The target is a DUF488 family protein, with this sequence: MDLRRKRAYDTADPSDGFRVLVDRLWPRGVSKERAAIDLWAKDTAPTPELRHDWHAAPDSEWGVYADRYRAQLAGESGPALRELTDALRQHPIVTLVYAAHDPEHNHAVVLEEALRALL

The starting binder is a nanobody (VHH), numbered sequentially along its chain: QVQLQESGGGLVQPGSSLRLSCAASGFDFDIYGMHWVRQAPGKGPEWVSSISSIGDKTNYATSVKGRFSISRDNPSKTLYLQMNSLRPEDSAVYYCARDLFSYPRGFGGRYDYRGQGTQVTVSS

All structures here are predictions, and every verdict on binding is computed from them rather than measured.

## Step 1: I54D

I54D leaves the nanobody a stronger predicted binder. In its CDR2 loop, Ile54 only grazes the target's Lys32, and so does the new aspartate. A negative charge plausibly suits the neighborhood of a lysine better than a greasy side chain does. The change is carried forward.

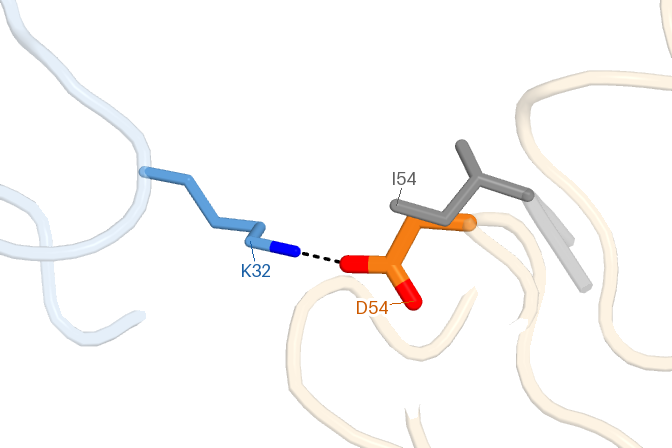
I54D beside the target's Lys32, with the old side chain in gray, the new one in orange and the target in blue. Dashes in these pictures mark polar contacts in a single prediction; the discussion ignores those that don't recur across predictions.

## Step 2: F101M

For F101M, the prediction is an improvement on the running best. In CDR3, Phe101 rests against the target's Leu39, Glu83, Leu84 and Ala87. Methionine keeps all but Ala87, and the binder's Ser102 stops packing against the target's Trp40. These losses don't explain the gain, though a flexible side chain may fit more comfortably than a rigid ring. Met101 joins Asp54 in the running best.

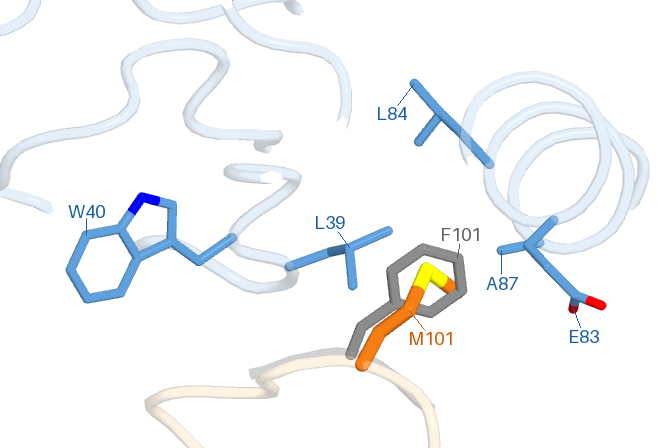
F101M among the target's Leu39, Trp40, Glu83, Leu84 and Ala87.

## Step 3: S102A

Predicted binding under S102A is impaired. Ser102 in CDR3 makes a backbone-to-backbone hydrogen bond with the target's Trp40, and alanine keeps it. The serine hydroxyl may matter in a way the contacts don't show, perhaps by shaping the loop. Serine stays.

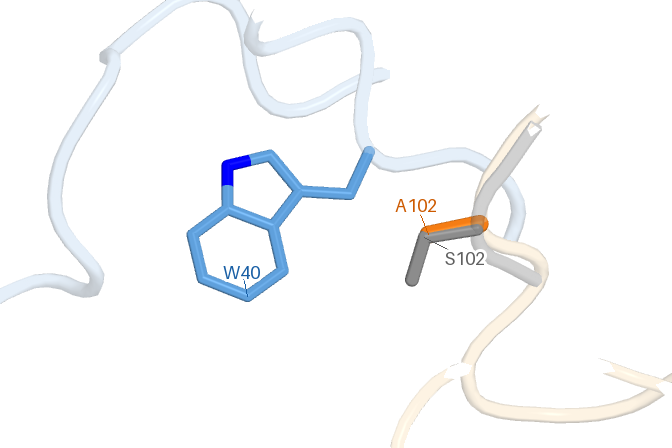
S102A next to the target's Trp40.

## Step 4: S102D

S102D makes for a much weaker predicted binder. Where serine bonds to the backbone of the target's Trp40, the aspartate variant has no reliable placement at all. A charge may be hard to accommodate where two backbones come so close, and the change is dropped.

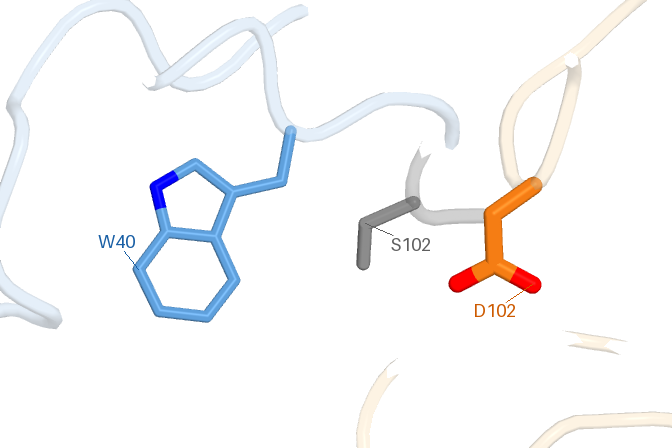
S102D laid onto the earlier design's pose, beside the target's Trp40.

## Step 5: D56P

With D56P, computed binding falls below the running best. Asp56 in CDR2 brushes the target's Lys32, while proline makes no lasting contact. The cost could come from removing a negative charge near the lysine or from constraining the loop. Asp56 is retained.

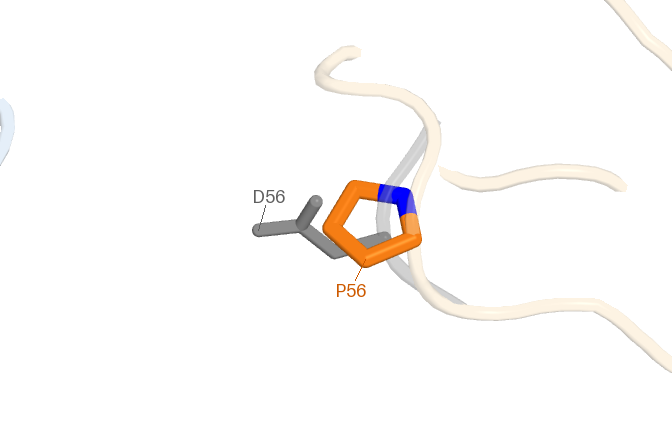
D56P, with the old binder laid onto the new pose and no target residue close enough to draw.

## Step 6: S53A

Modelled binding under S53A is roughly preserved. Neither side chain at this CDR2 position touches the target consistently, which probably explains why the hydroxyl can go at little cost. The running best keeps serine.

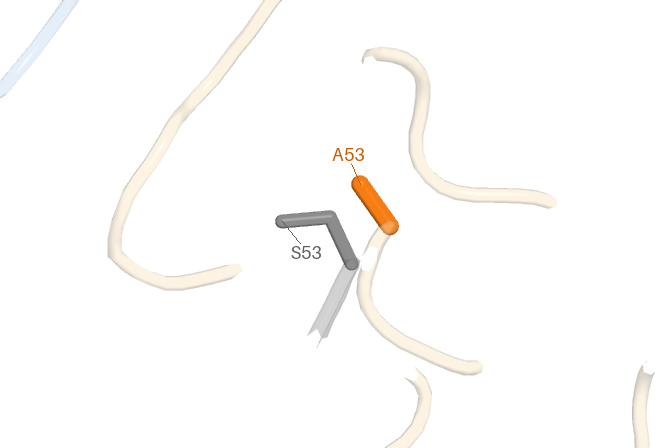
S53A, with no target residue near enough to show.

## Step 7: D54Q

D54Q leaves a weaker binder in the prediction. In the running best, Asp54 now forms a salt bridge with the target's Lys32, which neutral glutamine only skims. Elsewhere, the binder's Asp28 gains a salt bridge to the target's Lys42, and the binder's Arg105 gains a hydrogen bond to the backbone of the target's Ile37. These apparently don't make up for the lost charge pair, so aspartate stays.

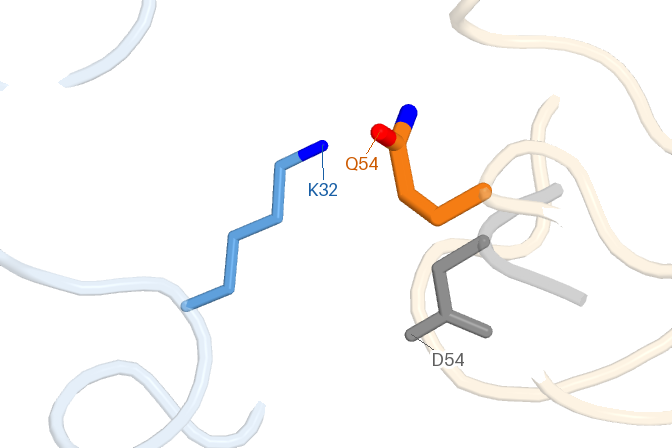
D54Q beside the target's Lys32.

## Step 8: R105L

The prediction for R105L is a steep drop from the running best. Arg105 in CDR3 lies against the target's Ala36 and Ile37 and forms a salt bridge with its Asp38. With leucine, the complex has no trustworthy structure. Leucine offers hydrocarbon surface but cannot pair with an acid, a likely reason for the loss. Arginine remains.

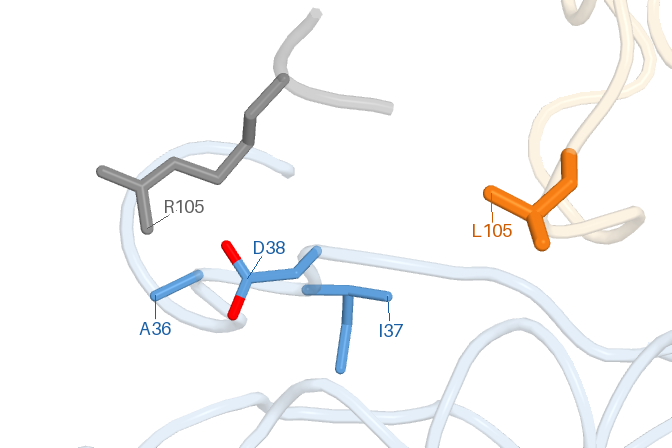
R105L laid onto the earlier design's pose, with the target's Ala36, Ile37 and Asp38.

## Step 9: P104L

Under P104L, expected binding is about the same. Pro104 in CDR3 nestles against the target's Trp26, Ile37, Leu39 and Trp40. Leucine keeps all but Leu39 and adds a backbone-to-backbone hydrogen bond with the target's Asp38. The binder's Ser102 also regains its packing against Trp40, while its Arg105 loses touch with the target's Ala36. This hydrophobic patch seems to accept either nonpolar residue, and proline is kept.

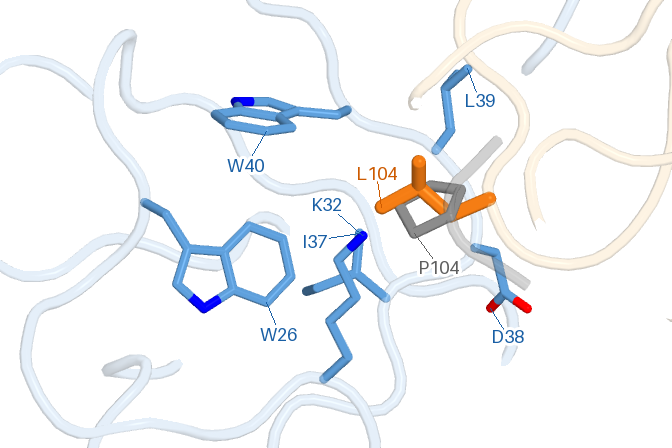
P104L among the target's Trp26, Ile37, Asp38, Leu39 and Trp40.

## Step 10: Y103R

Y103R leaves the nanobody a far weaker predicted binder. Tyr103 in CDR3 leans on the target's Leu39, and the arginine variant cannot be placed with confidence. A broad aromatic ring is presumably a better partner for leucine than a charged chain is. The change is discarded.

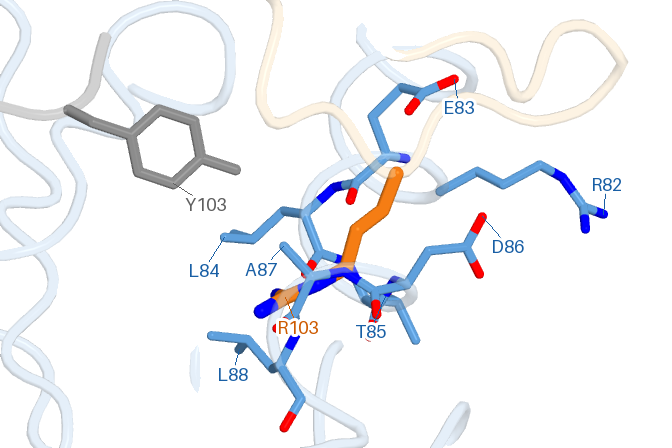
Y103R laid onto the earlier design's pose, near the target's Arg82 through Leu88.

## Step 11: Y103G

For Y103G, computed binding is far below the running best, again without a dependable structure. Glycine removes the ring that meets the target's Leu39 and tends to loosen a loop. Since it adds no charge, the result suggests that tyrosine itself contributes something. Tyr103 stays.

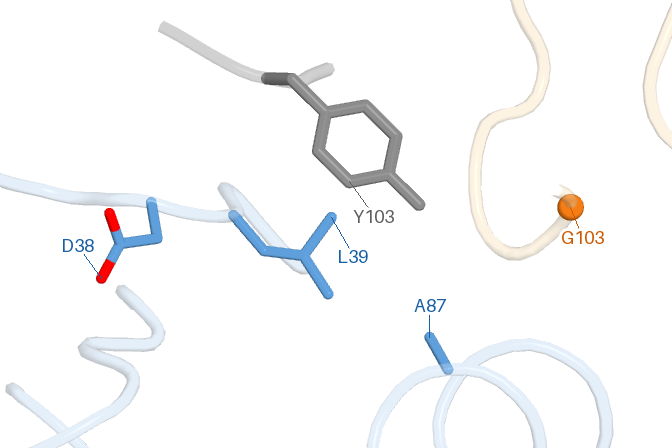
Y103G laid onto the earlier design's pose, with the target's Asp38, Leu39 and Ala87.

## Step 12: P104E

Predicted binding under P104E is severely impaired, and no convincing complex emerges. In proline's place, glutamate would bring a charge to the target's Trp26, Ile37, Leu39 and Trp40. Pulling a carboxylate out of water onto such a surface is probably costly. The change is not kept.

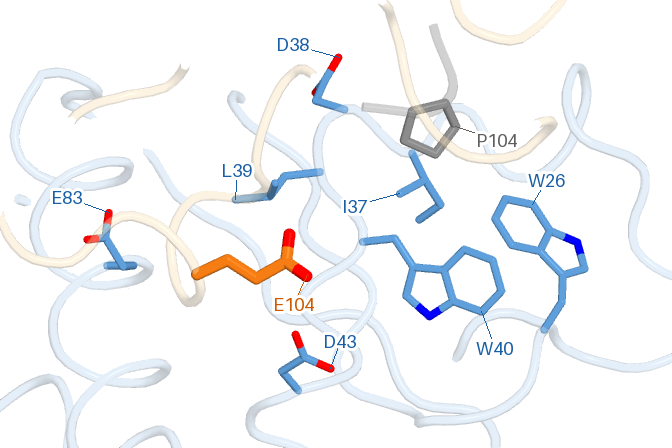
P104E laid onto the earlier design's pose, with target residues including Trp26, Ile37, Leu39 and Trp40.

## Step 13: P104D

P104D also gives a much weaker predicted binder, whose position on the target is uncertain. The shorter acid is no substitute for proline on the hydrophobic patch either. Since leucine is tolerated, charge looks a likelier problem than size. Pro104 remains.

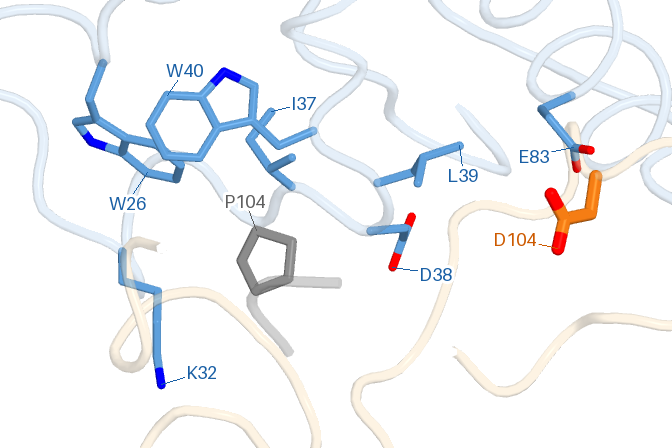
P104D laid onto the earlier design's pose, with target residues including Trp26, Ile37, Asp38 and Trp40.

## Step 14: Y103K

The computed verdict on Y103K is a large loss against the running best, with no reliable binding mode. Lysine, like arginine and glycine, lacks the ring that covers the target's Leu39. All three results fit a need for bulky, hydrophobic contact here, and tyrosine is retained.

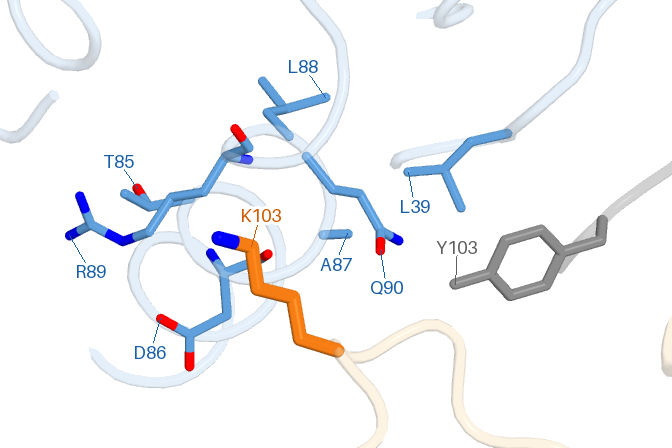
Y103K laid onto the earlier design's pose, near the target's Leu39 and Thr85 through Gln90.

## Step 15: R110K

Modelled binding under R110K is improved. Arg110 in CDR3 forms a salt bridge with Glu83 on a target helix, while lysine pairs with both Glu83 and Asp86. The charge is unchanged, so the gain likely comes from how lysine's compact tip sits between acids about a helical turn apart. Lys110 enters the running best.

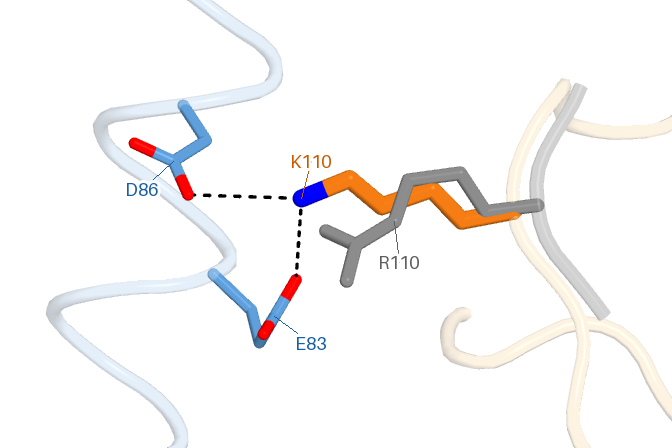
R110K beside the target's Glu83 and Asp86.

## Step 16: S102K

S102K leaves a far weaker binder in the prediction. Lysine keeps serine's backbone bond to the target's Trp40, and adds packing against the target's Lys42 and a salt bridge with its Asp43. The contacts look favorable and don't explain the loss. Taken with alanine and aspartate, the result suggests a preference for a small, neutral, polar residue. Serine stays.

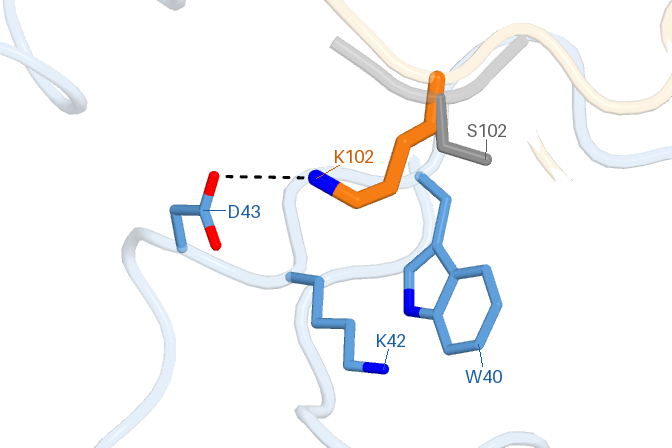
S102K with the target's Trp40, Lys42 and Asp43.

## Step 17: R105M

With R105M, predicted binding drops far below the running best. Arg105 touches the target's Ala36 and pairs with its Asp38, whereas the methionine variant finds no credible placement. Methionine is long and flexible but, like leucine, uncharged, which again points to the salt bridge. The change is set aside.

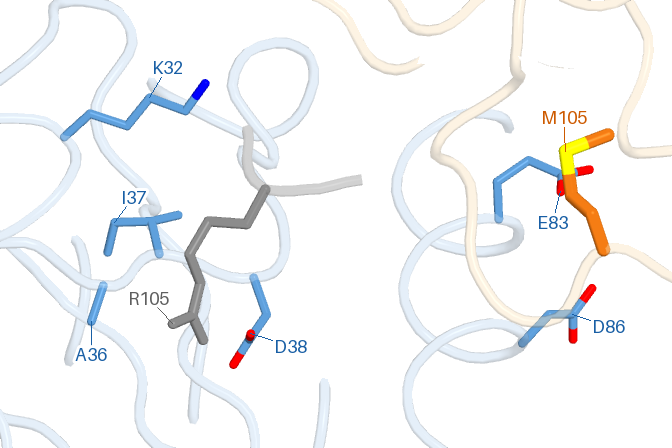
R105M laid onto the earlier design's pose, with target residues including Ala36, Ile37 and Asp38.

## Step 18: I31Q

Expected binding under I31Q is about level. Ile31 in CDR1 sits against the target's Trp40 and Lys42. Glutamine keeps the Trp40 contact and hydrogen-bonds to Lys42, which also gains a salt bridge from the binder's Asp28. Trading some packing for polar contacts seems to break even, so isoleucine stays.

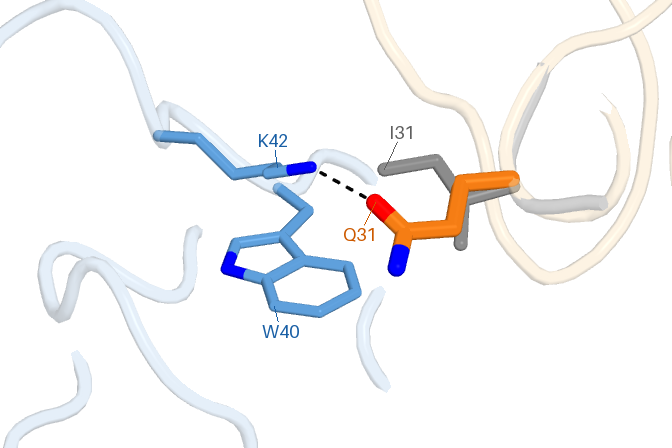
I31Q beside the target's Trp40 and Lys42.

## What this target wants

The best design overall carries I54D, F101M and R110K: QVQLQESGGGLVQPGSSLRLSCAASGFDFDIYGMHWVRQAPGKGPEWVSSISSDGDKTNYATSVKGRFSISRDNPSKTLYLQMNSLRPEDSAVYYCARDLMSYPRGFGGKYDYRGQGTQVTVSS

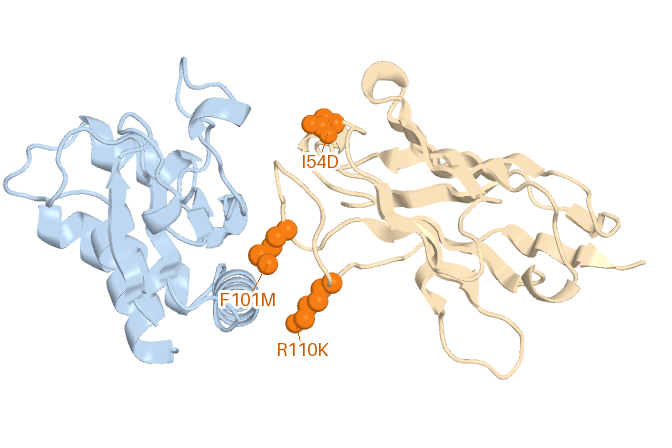
The whole final complex, with the target in pale blue, the binder in pale orange and side chains that differ from the start as orange spheres.

This design is predicted to bind far better than the starting nanobody, though confidence in its modelled interface is only moderate.

CDR3 carries most of that interface. Around the target's Trp26 and its Ile37 to Trp40 loop, the predictions favor methionine over phenylalanine at binder position 101, serine at 102, tyrosine at 103 and a nonpolar proline or leucine at 104. They also favor complementary charges: the binder's Arg105 for the target's Asp38, its Lys110 for the target's Glu83 and Asp86, and its Asp54 and Asp56 near the target's Lys32. Binder positions 31 and 53 each tolerate the one substitution tried.

The predictions argue against adding charge at binder positions 102 to 104, removing the ring at 103 or making 105 neutral. Extra contacts alone are a poor guide, since S102K gains them and is still predicted to bind much more weakly.